# Lab notebook: a minibinder against the coatomer delta subunit

Target, coatomer subunit delta from Hypocreales (possibly one domain of it): MARQQTQGPIAGLDVSLRQSGTSPPTVTVSVTNRNRGPVTFLSYDSPLDSMALQLGLLSITPPGEAARPLELLTFEVSRIWPPPADALISLAAGGREENEISLEEPVVPMGEIPSKASVRMSGKWQAVWPCPKDEIGEDALENLHANTDVSTGNFVSNVLEVATTR

Starting minibinder, 78 residues: SITFDIRVKHKKTVLDFFIEITDAGDIILTNPEGAQWMVDKDGDFSPLKNGEGAYANNPDEARLFDLFIEYLKKEQRR

The predicted pose of the binder on its target:
């Protein structure tokens, strides 16, 4: 009995953060495919986007009474469209991909970060297919809205306590 | 040519820039006032149409912009 078959591919994509550096503070983002089959997603605005920091996908909250996220310097950008094939990331069942994000200026006002802060990643998958990359043709990339097999939906990571040793 | 919109956000400030990648691979930046600069294939930055002074309002915005320019150059090589 495969009860996980009732969930869409997004529910099987686990997004997690861990600290992997302190000088500068560095976070590793992992995406793990816990679905039974392969999944492919568009890298744009995903947890593994090379501009994830600059796009403001990380929320950084100092500890204390006010507990408000820092105000970051970020951008919104249009992307190359249609996406090239290497803008797609494929994960086999049980597969994982990672990226490192260093907390740094100009995005993060490093002078406002105390010795610890809570970090969380959130956003929206723009396109997720329940298939390997090679089954996704250029026609599918040219018009995502016409695809019946593509999913979109939210992601949110664990909350990570990041240490910033002085 | 390929064109991009970039919107820089900080606190209450929102600045819209326009970027064009020419067929030759040069990058043309248009700031919110309509002034233009070019970053050529060698990374040299030069004023173009009415591009006097700084293309960004402060050093932090300029650094963020440079990061996006680096991204665009990587995307062109794909």
């Amino acid at each position: 009995m495969a009860r996980q078959q009732t969930q869409g591919p997004i529910a099987g994509l686990d997004v997690s953060l861990r600290q992997s550096g302190t000088s500068p503070p560095t976070v590793t983002v992992s995406v793990t495919n816990r679905n039974r089959g392969p999944v492919t997603f568009l890298s744009y605005d995903s947890p593994l986007d090379s501009m994830a920091l600059q796009l403001g996908l990380l929320s950084i909250t100092p500890p204390g009474e006010a507990a408000r996220p820092l105000e970051l310097l970020t951008f919104e950008v249009s992307r190359i469209w249609p996406p090239p094939a290497d803008a797609l990331i494929s994960l086999a069942a049980g597969g994982r991909e990672e990226n490192e994000i260093s907390l740094e200026e100009p995005v993060v006002p490093m002078g406002e970060i105390p010795s610890k802060a809570s970090v969380r990643m959130s956003g929206k998958w723009q396109a997720v297919w329940p298939c390997p990359k090679d089954e996704i043709g250029e026609d599918a990339l040219e018009n995502l809205h016409a695809n019946t097999d593509v999913s979109t939906g939210n992601f949110v990571s664990n909350v990570l306590e990041v240490a910033t040793t002085r | 040519s390929i064109t991009f919109d970039i919107r820089v956000k900080h606190k209450k400030t929102v600045l819209d820039f326009f970027i064009e990648i020419t067929d030759a691979g040069d990058i043309i930046l248009t700031n919110p006032e309509g002034a233009q600069w070019m970053v050529d294939k060698d990374g040299d930055f030069s004023p173009l149409k009415n591009g006097e002074g700084a293309y960004a309002n402060n050093p932090d915005e300029a650094r963020l912009f440079d990061l996006f320019i680096e991204y665009l150059k990587k995307e062109q090589r794909r």

## The site and the starting parent

Every structure and every outcome in these pages was computed; nothing was measured at the bench, and whether any of these designs binds is unknown.

The target offered an exposed strand, Thr74 to Val77, with Leu72 and Leu73 leading into it and Ser78 following. Gln54, on a helix, and the loop around Glu105 and Pro106 lay nearby. The binder's first strand, residues 4 to 10, paired with the target strand through backbone hydrogen bonds from Asp5, Arg7 and Lys9. Its long helix, from Asp60 onward, covered Phe75 and Pro106, chiefly with Leu64 and Phe68. Each trial below was compared with the parent, the best design so far.

## Trial 1: p.Phe4Glu + p.Val8Tyr + p.Arg63Met

In the binder's first strand, Phe4 lay against target Arg79 and Ile80, and Val8 made only light contact with Leu73, Thr74 and Phe75. On the helix, Arg63 rested on Pro106. The substitutions put an acid at 4, a bulky aromatic at 8 and an uncharged side chain at 63.

Binding of this binder to the target, given p.Phe4Glu + p.Val8Tyr + p.Arg63Met, was predicted to drop sharply, and the parent was kept. The model gave no trustworthy placement, so the new contacts could not be read. Glutamate's loss of nonpolar surface beside Ile80 may have contributed, but the three changes were not separated.

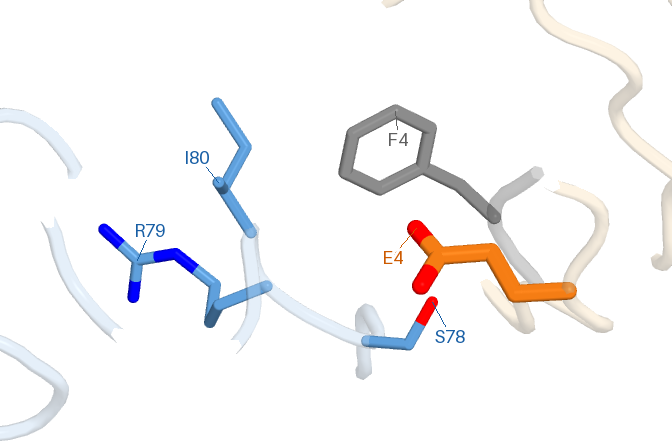
Close-up of p.Phe4Glu laid onto the earlier design's pose, with the old side chain gray, the new one orange and target residues Ser78, Arg79 and Ile80 blue. Only one of the repeated predictions is pictured each time, with dashes for its possible hydrogen bonds; some don't hold up in repeat predictions, and the text doesn't count them.

## Trial 2: p.Phe4Leu + p.Lys9Tyr + p.His10Asn

Phe4 again faced Arg79 and Ile80. Lys9 paired with Thr74 through the backbone, while its side chain lay along Glu76 and formed a salt bridge with it. His10, at the strand's end, sat on Leu73.

With p.Phe4Leu + p.Lys9Tyr + p.His10Asn, the binder was expected to bind far less tightly, so the parent stayed. No reliable pose came out of the model. Tyrosine cannot supply the positive charge that lysine offered Glu76, which is one plausible cost among three simultaneous changes.

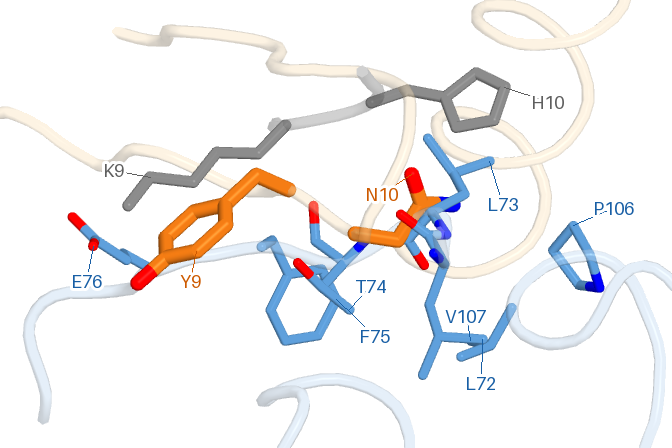
Close-up of p.Lys9Tyr and p.His10Asn laid onto the earlier design's pose, with target residues Leu73, Thr74 and Glu76 among those drawn.

## Trial 3: p.His10Leu + p.Asp60Arg

His10 touched Leu73. Asp60, at the start of the binder's helix, rested on Pro106 but also sat near Glu105, a residue of the same charge. Leucine made position 10 fully nonpolar, and arginine reversed the charge at 60.

Introducing p.His10Leu + p.Asp60Arg into the binder was predicted to decrease its affinity for the target by a wide margin. The parent did not change. On charge alone, arginine near Glu105 looked favorable, yet the pair fared poorly. With no dependable pose, the contacts offered no explanation.

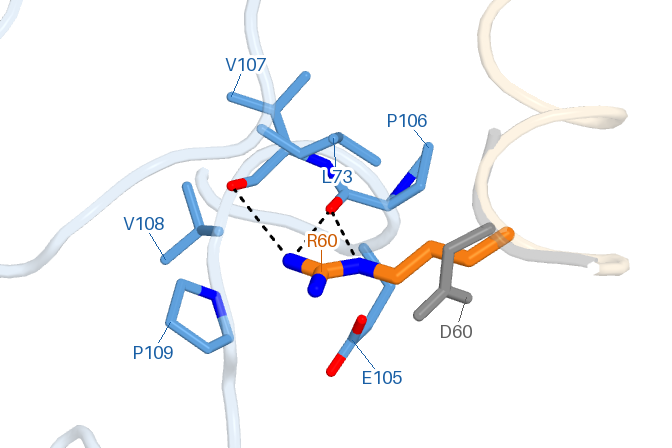
Close-up of p.Asp60Arg, with target residues Glu105 and Pro106 among those drawn.

## Trial 4: p.Asp5Glu + p.Leu64Gln + p.Leu67Gln

Asp5 held Ser78 through backbone hydrogen bonds. Leu64 was a broad nonpolar contact in the middle of the helix, reaching Gln54, Leu73, Phe75 and Pro106. Leu67, one turn along, only grazed Gln54.

Binding of this binder to the target, given p.Asp5Glu + p.Leu64Gln + p.Leu67Gln, was computed to fall steeply, and the parent was retained. The interface could not be modelled with confidence. Two polar glutamines in place of leucines may have weakened the nonpolar face of the helix, though the trial could not say which substitution mattered.

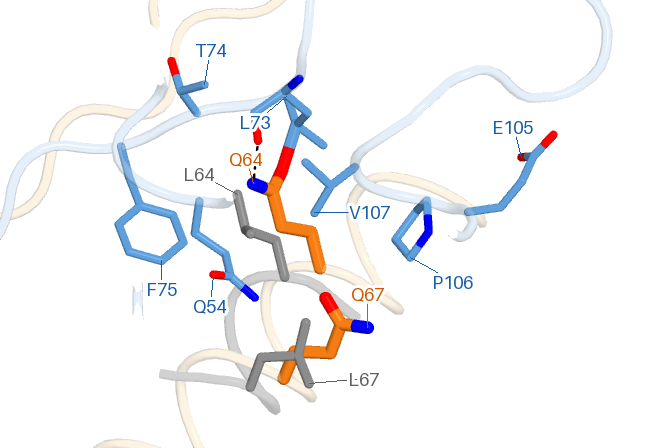
Close-up of p.Leu64Gln and p.Leu67Gln, with target residues Gln54, Leu73, Phe75 and Pro106 among those drawn.

## Trial 5: p.Arg7Gln + p.Lys9Glu + p.Asp60Pro

Arg7 paired with Glu76 backbone to backbone. Lys9 paired with Thr74 in the same way and added its salt bridge to Glu76. Asp60 touched Pro106 near the like-charged Glu105.

With p.Arg7Gln + p.Lys9Glu + p.Asp60Pro, the binder was expected to bind much less tightly, leaving the parent in place. This time the pose was readable, and it had moved. Gln7 now paired with Ser78, and Glu9 with Glu76, while Asp5 lost its bonds to Ser78. Pro60 had no lasting contact. Glu9 also brought its negative charge close to that of Glu76, and this repulsion is a likely part of the loss.

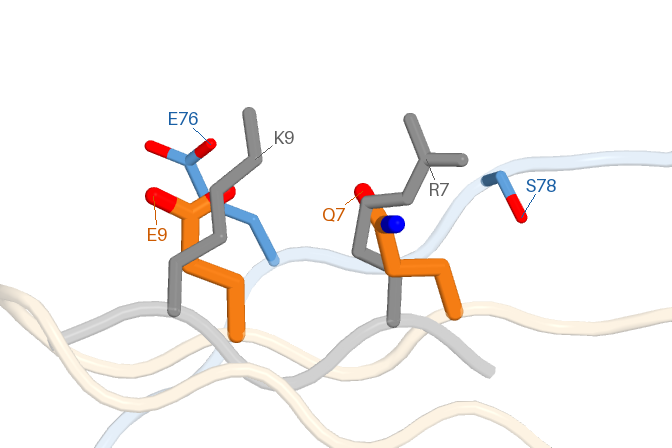
Close-up of p.Lys9Glu and p.Arg7Gln, the old binder laid onto the new pose, with target residues Glu76 and Ser78.

## Trial 6: p.Arg7Lys + p.Leu64Ser + p.Leu67Gln

Arg7 contributed its backbone pairing with Glu76. Leu64 covered Gln54, Leu73, Phe75 and Pro106, and Leu67 brushed Gln54. Lysine preserved the charge at 7, while serine and glutamine made two helix positions polar.

Introducing p.Arg7Lys + p.Leu64Ser + p.Leu67Gln into the binder was predicted to increase its affinity for the target greatly, and this triple variant became the new parent. The binder settled differently. Lys7 kept its pairing and laid its side chain along Glu76; Ser64 made no steady contact; Gln67 lightly met Leu73 and Pro106. Elsewhere, Val8 reached Phe75, and Tyr71 gained both contact and a hydrogen bond with Gln54. The smaller serine may have let the helix settle differently, but the three effects were not isolated.

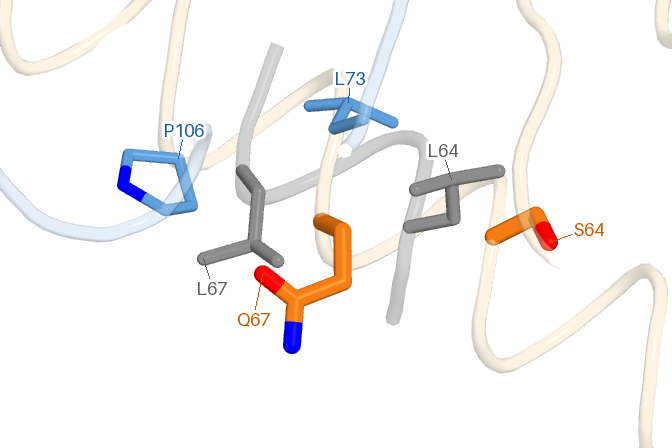
Close-up of p.Leu64Ser and p.Leu67Gln, the old binder laid onto the new pose, with target residues Leu73 and Pro106.

## Trial 7: p.Asp5Asn + p.Phe68Ile

In the new parent, Asp5 still bonded to Ser78 through its backbone, and Phe68, on the helix, lay against Phe75. Asparagine removed a charge; isoleucine removed an aromatic ring.

Binding of this binder to the target, given p.Asp5Asn + p.Phe68Ile, was forecast to drop a great deal, and the parent was unchanged. Asn5 kept the Ser78 bonds and Ile68 still met Phe75. However, Phe4 lost Val77, and Tyr71 lost Pro106 and its hydrogen bond to Gln54. Losing the ring at 68 may have mattered, but the direct contacts alone do not account for so large a fall.

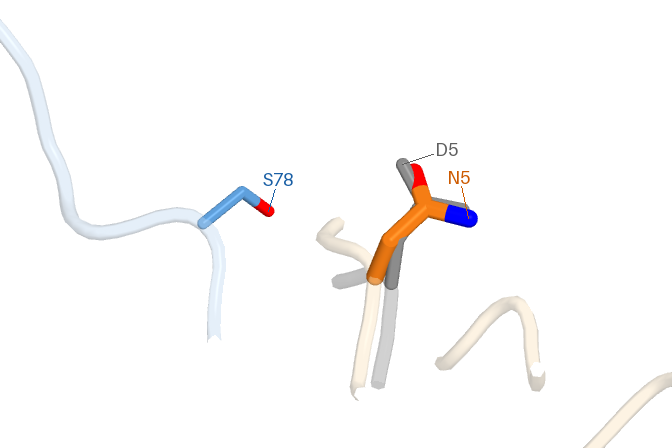
Close-up of p.Asp5Asn, with target residue Ser78.

## Trial 8: p.His10Tyr + p.Gln67Leu

His10 sat on Leu73 at the end of the first strand. Gln67, on the helix, made only slight contact with Leu73 and Pro106. The substitutions introduced a larger aromatic at 10 and returned leucine to 67.

With p.His10Tyr + p.Gln67Leu, the binder was expected to bind more tightly, a plain gain, and the pair was carried forward into a new parent. Tyr10 spanned both Leu72 and Leu73, and Leu67 sat firmly on Leu73 and Pro106. More nonpolar surface against nonpolar target residues is the likely reason, with the credit shared between the two.

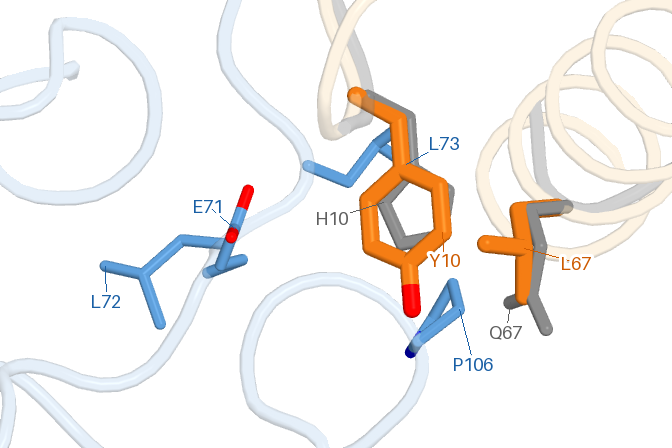
Close-up of p.His10Tyr and p.Gln67Leu, with target residues Glu71, Leu72, Leu73 and Pro106.

## Trial 9: p.Asp5Lys + p.Ile6Arg + p.Tyr71Ile

Asp5 bonded to Ser78 through its backbone. Ile6 lay against Phe75 and Val77. Tyr71, far along the helix, touched Gln54, Phe75, Pro106 and Val107 and hydrogen-bonded to Gln54.

Introducing p.Asp5Lys + p.Ile6Arg + p.Tyr71Ile into the binder was predicted to decrease its affinity for the target severely; the parent held. Lys5 kept only part of the Ser78 bonding, Arg6 lost Val77, and Ile71 gave up Gln54 while gaining Leu73. A charged arginine suits nonpolar Phe75 and Val77 poorly, a probable contributor to the combined loss.

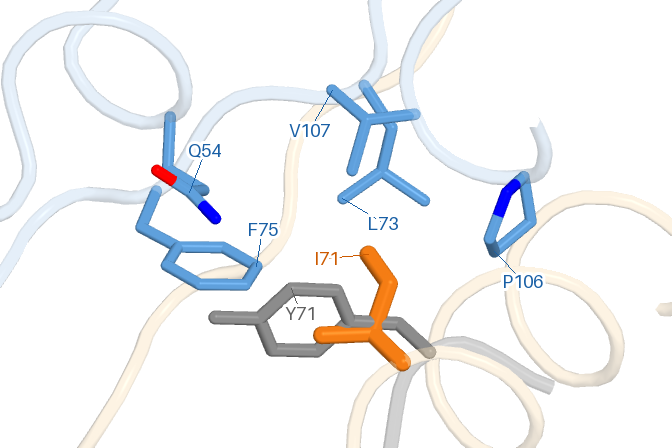
Close-up of p.Tyr71Ile, with target residues Gln54, Leu73, Phe75, Pro106 and Val107.

## Trial 10: p.Asp5Thr + p.Lys7Met

Asp5 made its backbone bonds to Ser78. Lys7 paired with Glu76 through the backbone and rested its side chain on the same residue. Both replacements were uncharged.

Binding of this binder to the target, given p.Asp5Thr + p.Lys7Met, was predicted to stay about level, and the parent was kept. Thr5 retained the backbone bonds and added another hydrogen bond to Ser78; Met7 kept both the pairing and the contact with Glu76. The preserved backbone bonding probably explains the small net effect.

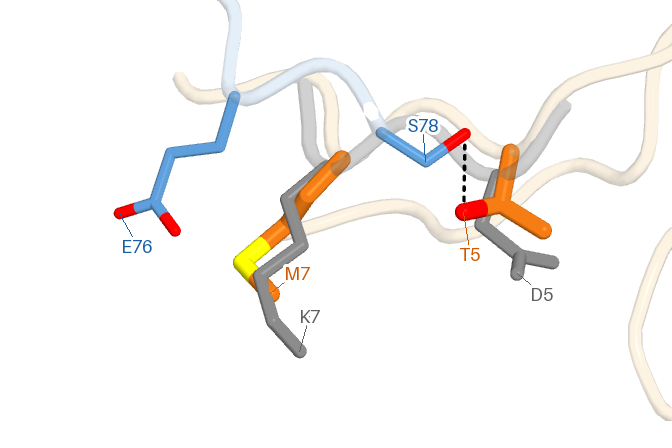
Close-up of p.Asp5Thr and p.Lys7Met, with target residues Glu76 and Ser78.

## Trial 11: p.Phe4Leu + p.Ile6Ala + p.Tyr10Lys

In the parent, Phe4 touched Val77, Ile6 covered Phe75 and Val77, and Tyr10 lay across Leu72 and Leu73. All three replacements reduced nonpolar or aromatic surface along the first strand.

With p.Phe4Leu + p.Ile6Ala + p.Tyr10Lys, the binder was expected to bind far less tightly, and the parent remained. The predicted pose was too uncertain to interpret. The combined loss of nonpolar surface is a reasonable suspect, without singling out a position.

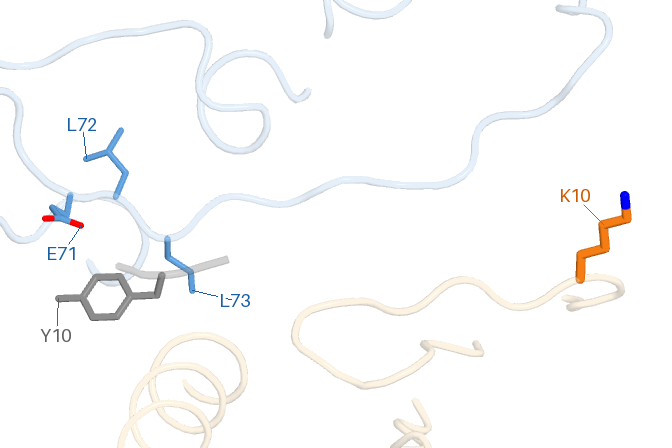
Close-up of p.Tyr10Lys laid onto the earlier design's pose, with target residues Glu71, Leu72 and Leu73.

## Trial 12: p.Lys7Arg + p.Val14Ser

Lys7 paired with Glu76 and lay along it. Val14, on the binder's second strand, had no steady contact with the target.

Introducing p.Lys7Arg + p.Val14Ser into the binder was predicted to leave its affinity for the target about unchanged, so the parent was not replaced. Arg7 kept the pairing and added a salt bridge to Glu76, while Ser14 remained away from the interface. The extra salt bridge brought no visible net gain, and the contacts do not show why.

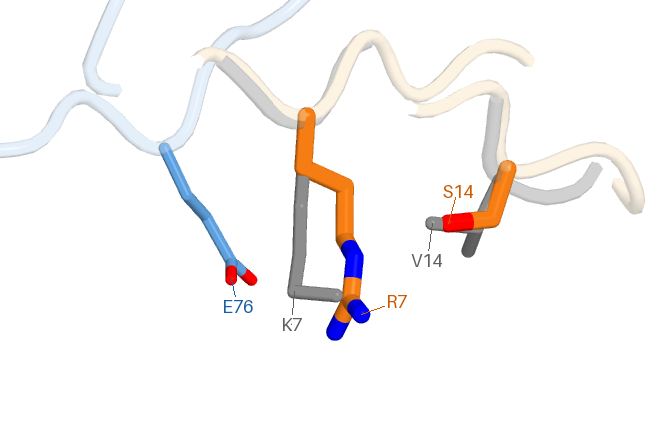
Close-up of p.Lys7Arg and p.Val14Ser, with target residue Glu76.

## Trial 13: p.Ile6Phe + p.Tyr71Phe

Ile6 sat on Phe75 and Val77. Tyr71 combined its hydrogen bond to Gln54 with contacts to Gln54, Phe75, Pro106 and Val107. Phenylalanine enlarged the side chain at 6 and removed the hydroxyl at 71.

Binding of this binder to the target, given p.Ile6Phe + p.Tyr71Phe, was modelled to drop plainly, and the parent stood. Phe6 kept its two partners. Phe71 moved to Met51, Phe75 and Val77, losing Gln54, Pro106 and Val107, and Asp5 lost its bonds to Ser78. Without a hydroxyl, Phe71 could not make the side-chain hydrogen bond to Gln54, one likely share of the loss.

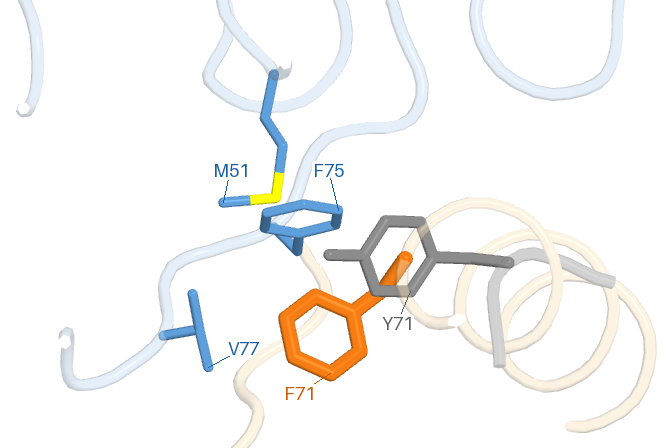
Close-up of p.Tyr71Phe, the old binder laid onto the new pose, with target residues Met51, Phe75 and Val77.

## Trial 14: p.Glu70Leu + p.Lys74Ile

Glu70 touched Pro106 from the helix. Lys74, a turn further on, formed a salt bridge with Glu104, and its side chain hydrogen-bonded to the backbone of Glu105.

With p.Glu70Leu + p.Lys74Ile, the binder was expected to bind about as tightly as before, and the parent was retained. Leu70 still met Pro106, while Ile74 only skimmed Glu105 and Pro106. Binder Arg78 picked up a salt bridge with Glu104, which may have offset the lost lysine charge.

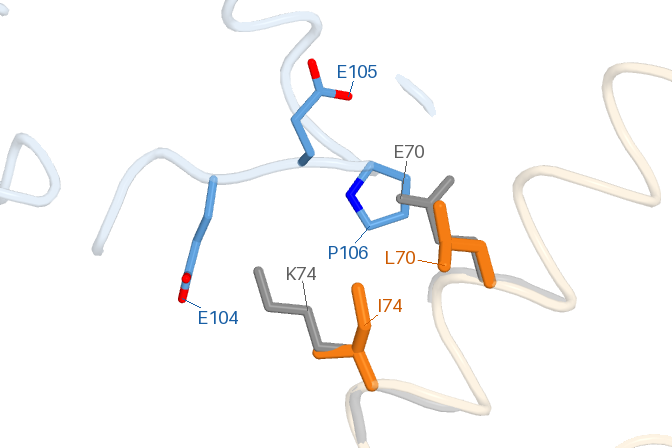
Close-up of p.Lys74Ile and p.Glu70Leu, with target residues Glu104, Glu105 and Pro106.

## Trial 15: p.Phe4Trp + p.Ile6Leu + p.Tyr71Met

Phe4 touched Val77, Ile6 covered Phe75 and Val77, and Tyr71 held Gln54 alongside Phe75, Pro106 and Val107. The replacements were all largely nonpolar, but differed in size and shape.

Introducing p.Phe4Trp + p.Ile6Leu + p.Tyr71Met into the binder was predicted to decrease its affinity for the target strongly, and the parent was kept. Trp4 made only faint contact with Ser78, Leu6 kept both partners, and Met71 lost Gln54. Methionine cannot replace tyrosine's hydrogen bond, a plausible factor in the shared loss.

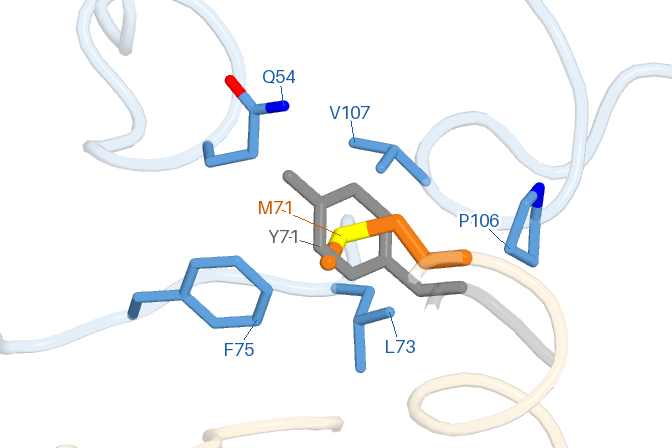
Close-up of p.Tyr71Met, with target residues Gln54, Leu73, Phe75, Pro106 and Val107.

## The final design

The best design overall was the parent set in trial 8. Compared with the start, it carried p.Arg7Lys + p.His10Tyr + p.Leu64Ser, with position 67 back to leucine, and its predicted binding was far stronger.

Final minibinder: SITFDIKVKYKKTVLDFFIEITDAGDIILTNPEGAQWMVDKDGDFSPLKNGEGAYANNPDEARSFDLFIEYLKKEQRR

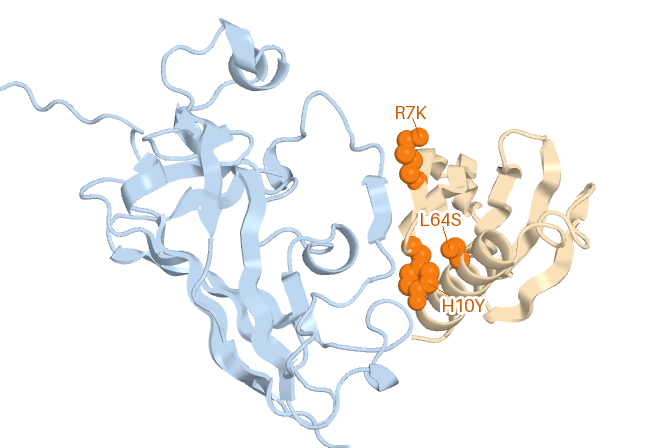
The whole final complex, target pale blue and binder pale orange, with the side chains that differ from the start shown as orange spheres.

## What this target wants from a binder

The predictions favor a binder strand paired with Thr74 to Ser78 and a helix lying over Phe75 and Pro106. On the strand, Phe4 and Ile6 supply nonpolar contact to Val77 and Phe75. Every replacement tried at either position came in a losing set, even when nonpolar, so keeping both is the cautious choice. Position 5 works mainly through its backbone, and threonine was tolerated there. Position 7 accepted lysine, arginine or methionine at about the same predicted strength. At position 9, a positive side chain suits Glu76; glutamate placed like charges together. Tyrosine at 10 spreads over Leu72 and Leu73, and asparagine, leucine and lysine there appeared only in losing sets.

On the helix, leucine at 67 suits Leu73 and Pro106, and Phe68 suits Phe75. Tyr71 joins nonpolar contact to a hydrogen bond with Gln54; isoleucine, phenylalanine and methionine all lost that bond, in sets predicted to bind less well. Serine at 64 belonged to a greatly improved set and glutamine to a much weaker one, so small size may help there. Positions 70 and 74 tolerated nonpolar replacements together.

What to avoid, on these predictions, is negative charge facing Glu76, charged side chains against Phe75 and Val77, and loss of the tyrosine at 71. Because substitutions were always tried in groups, these are leanings for each position, not isolated effects.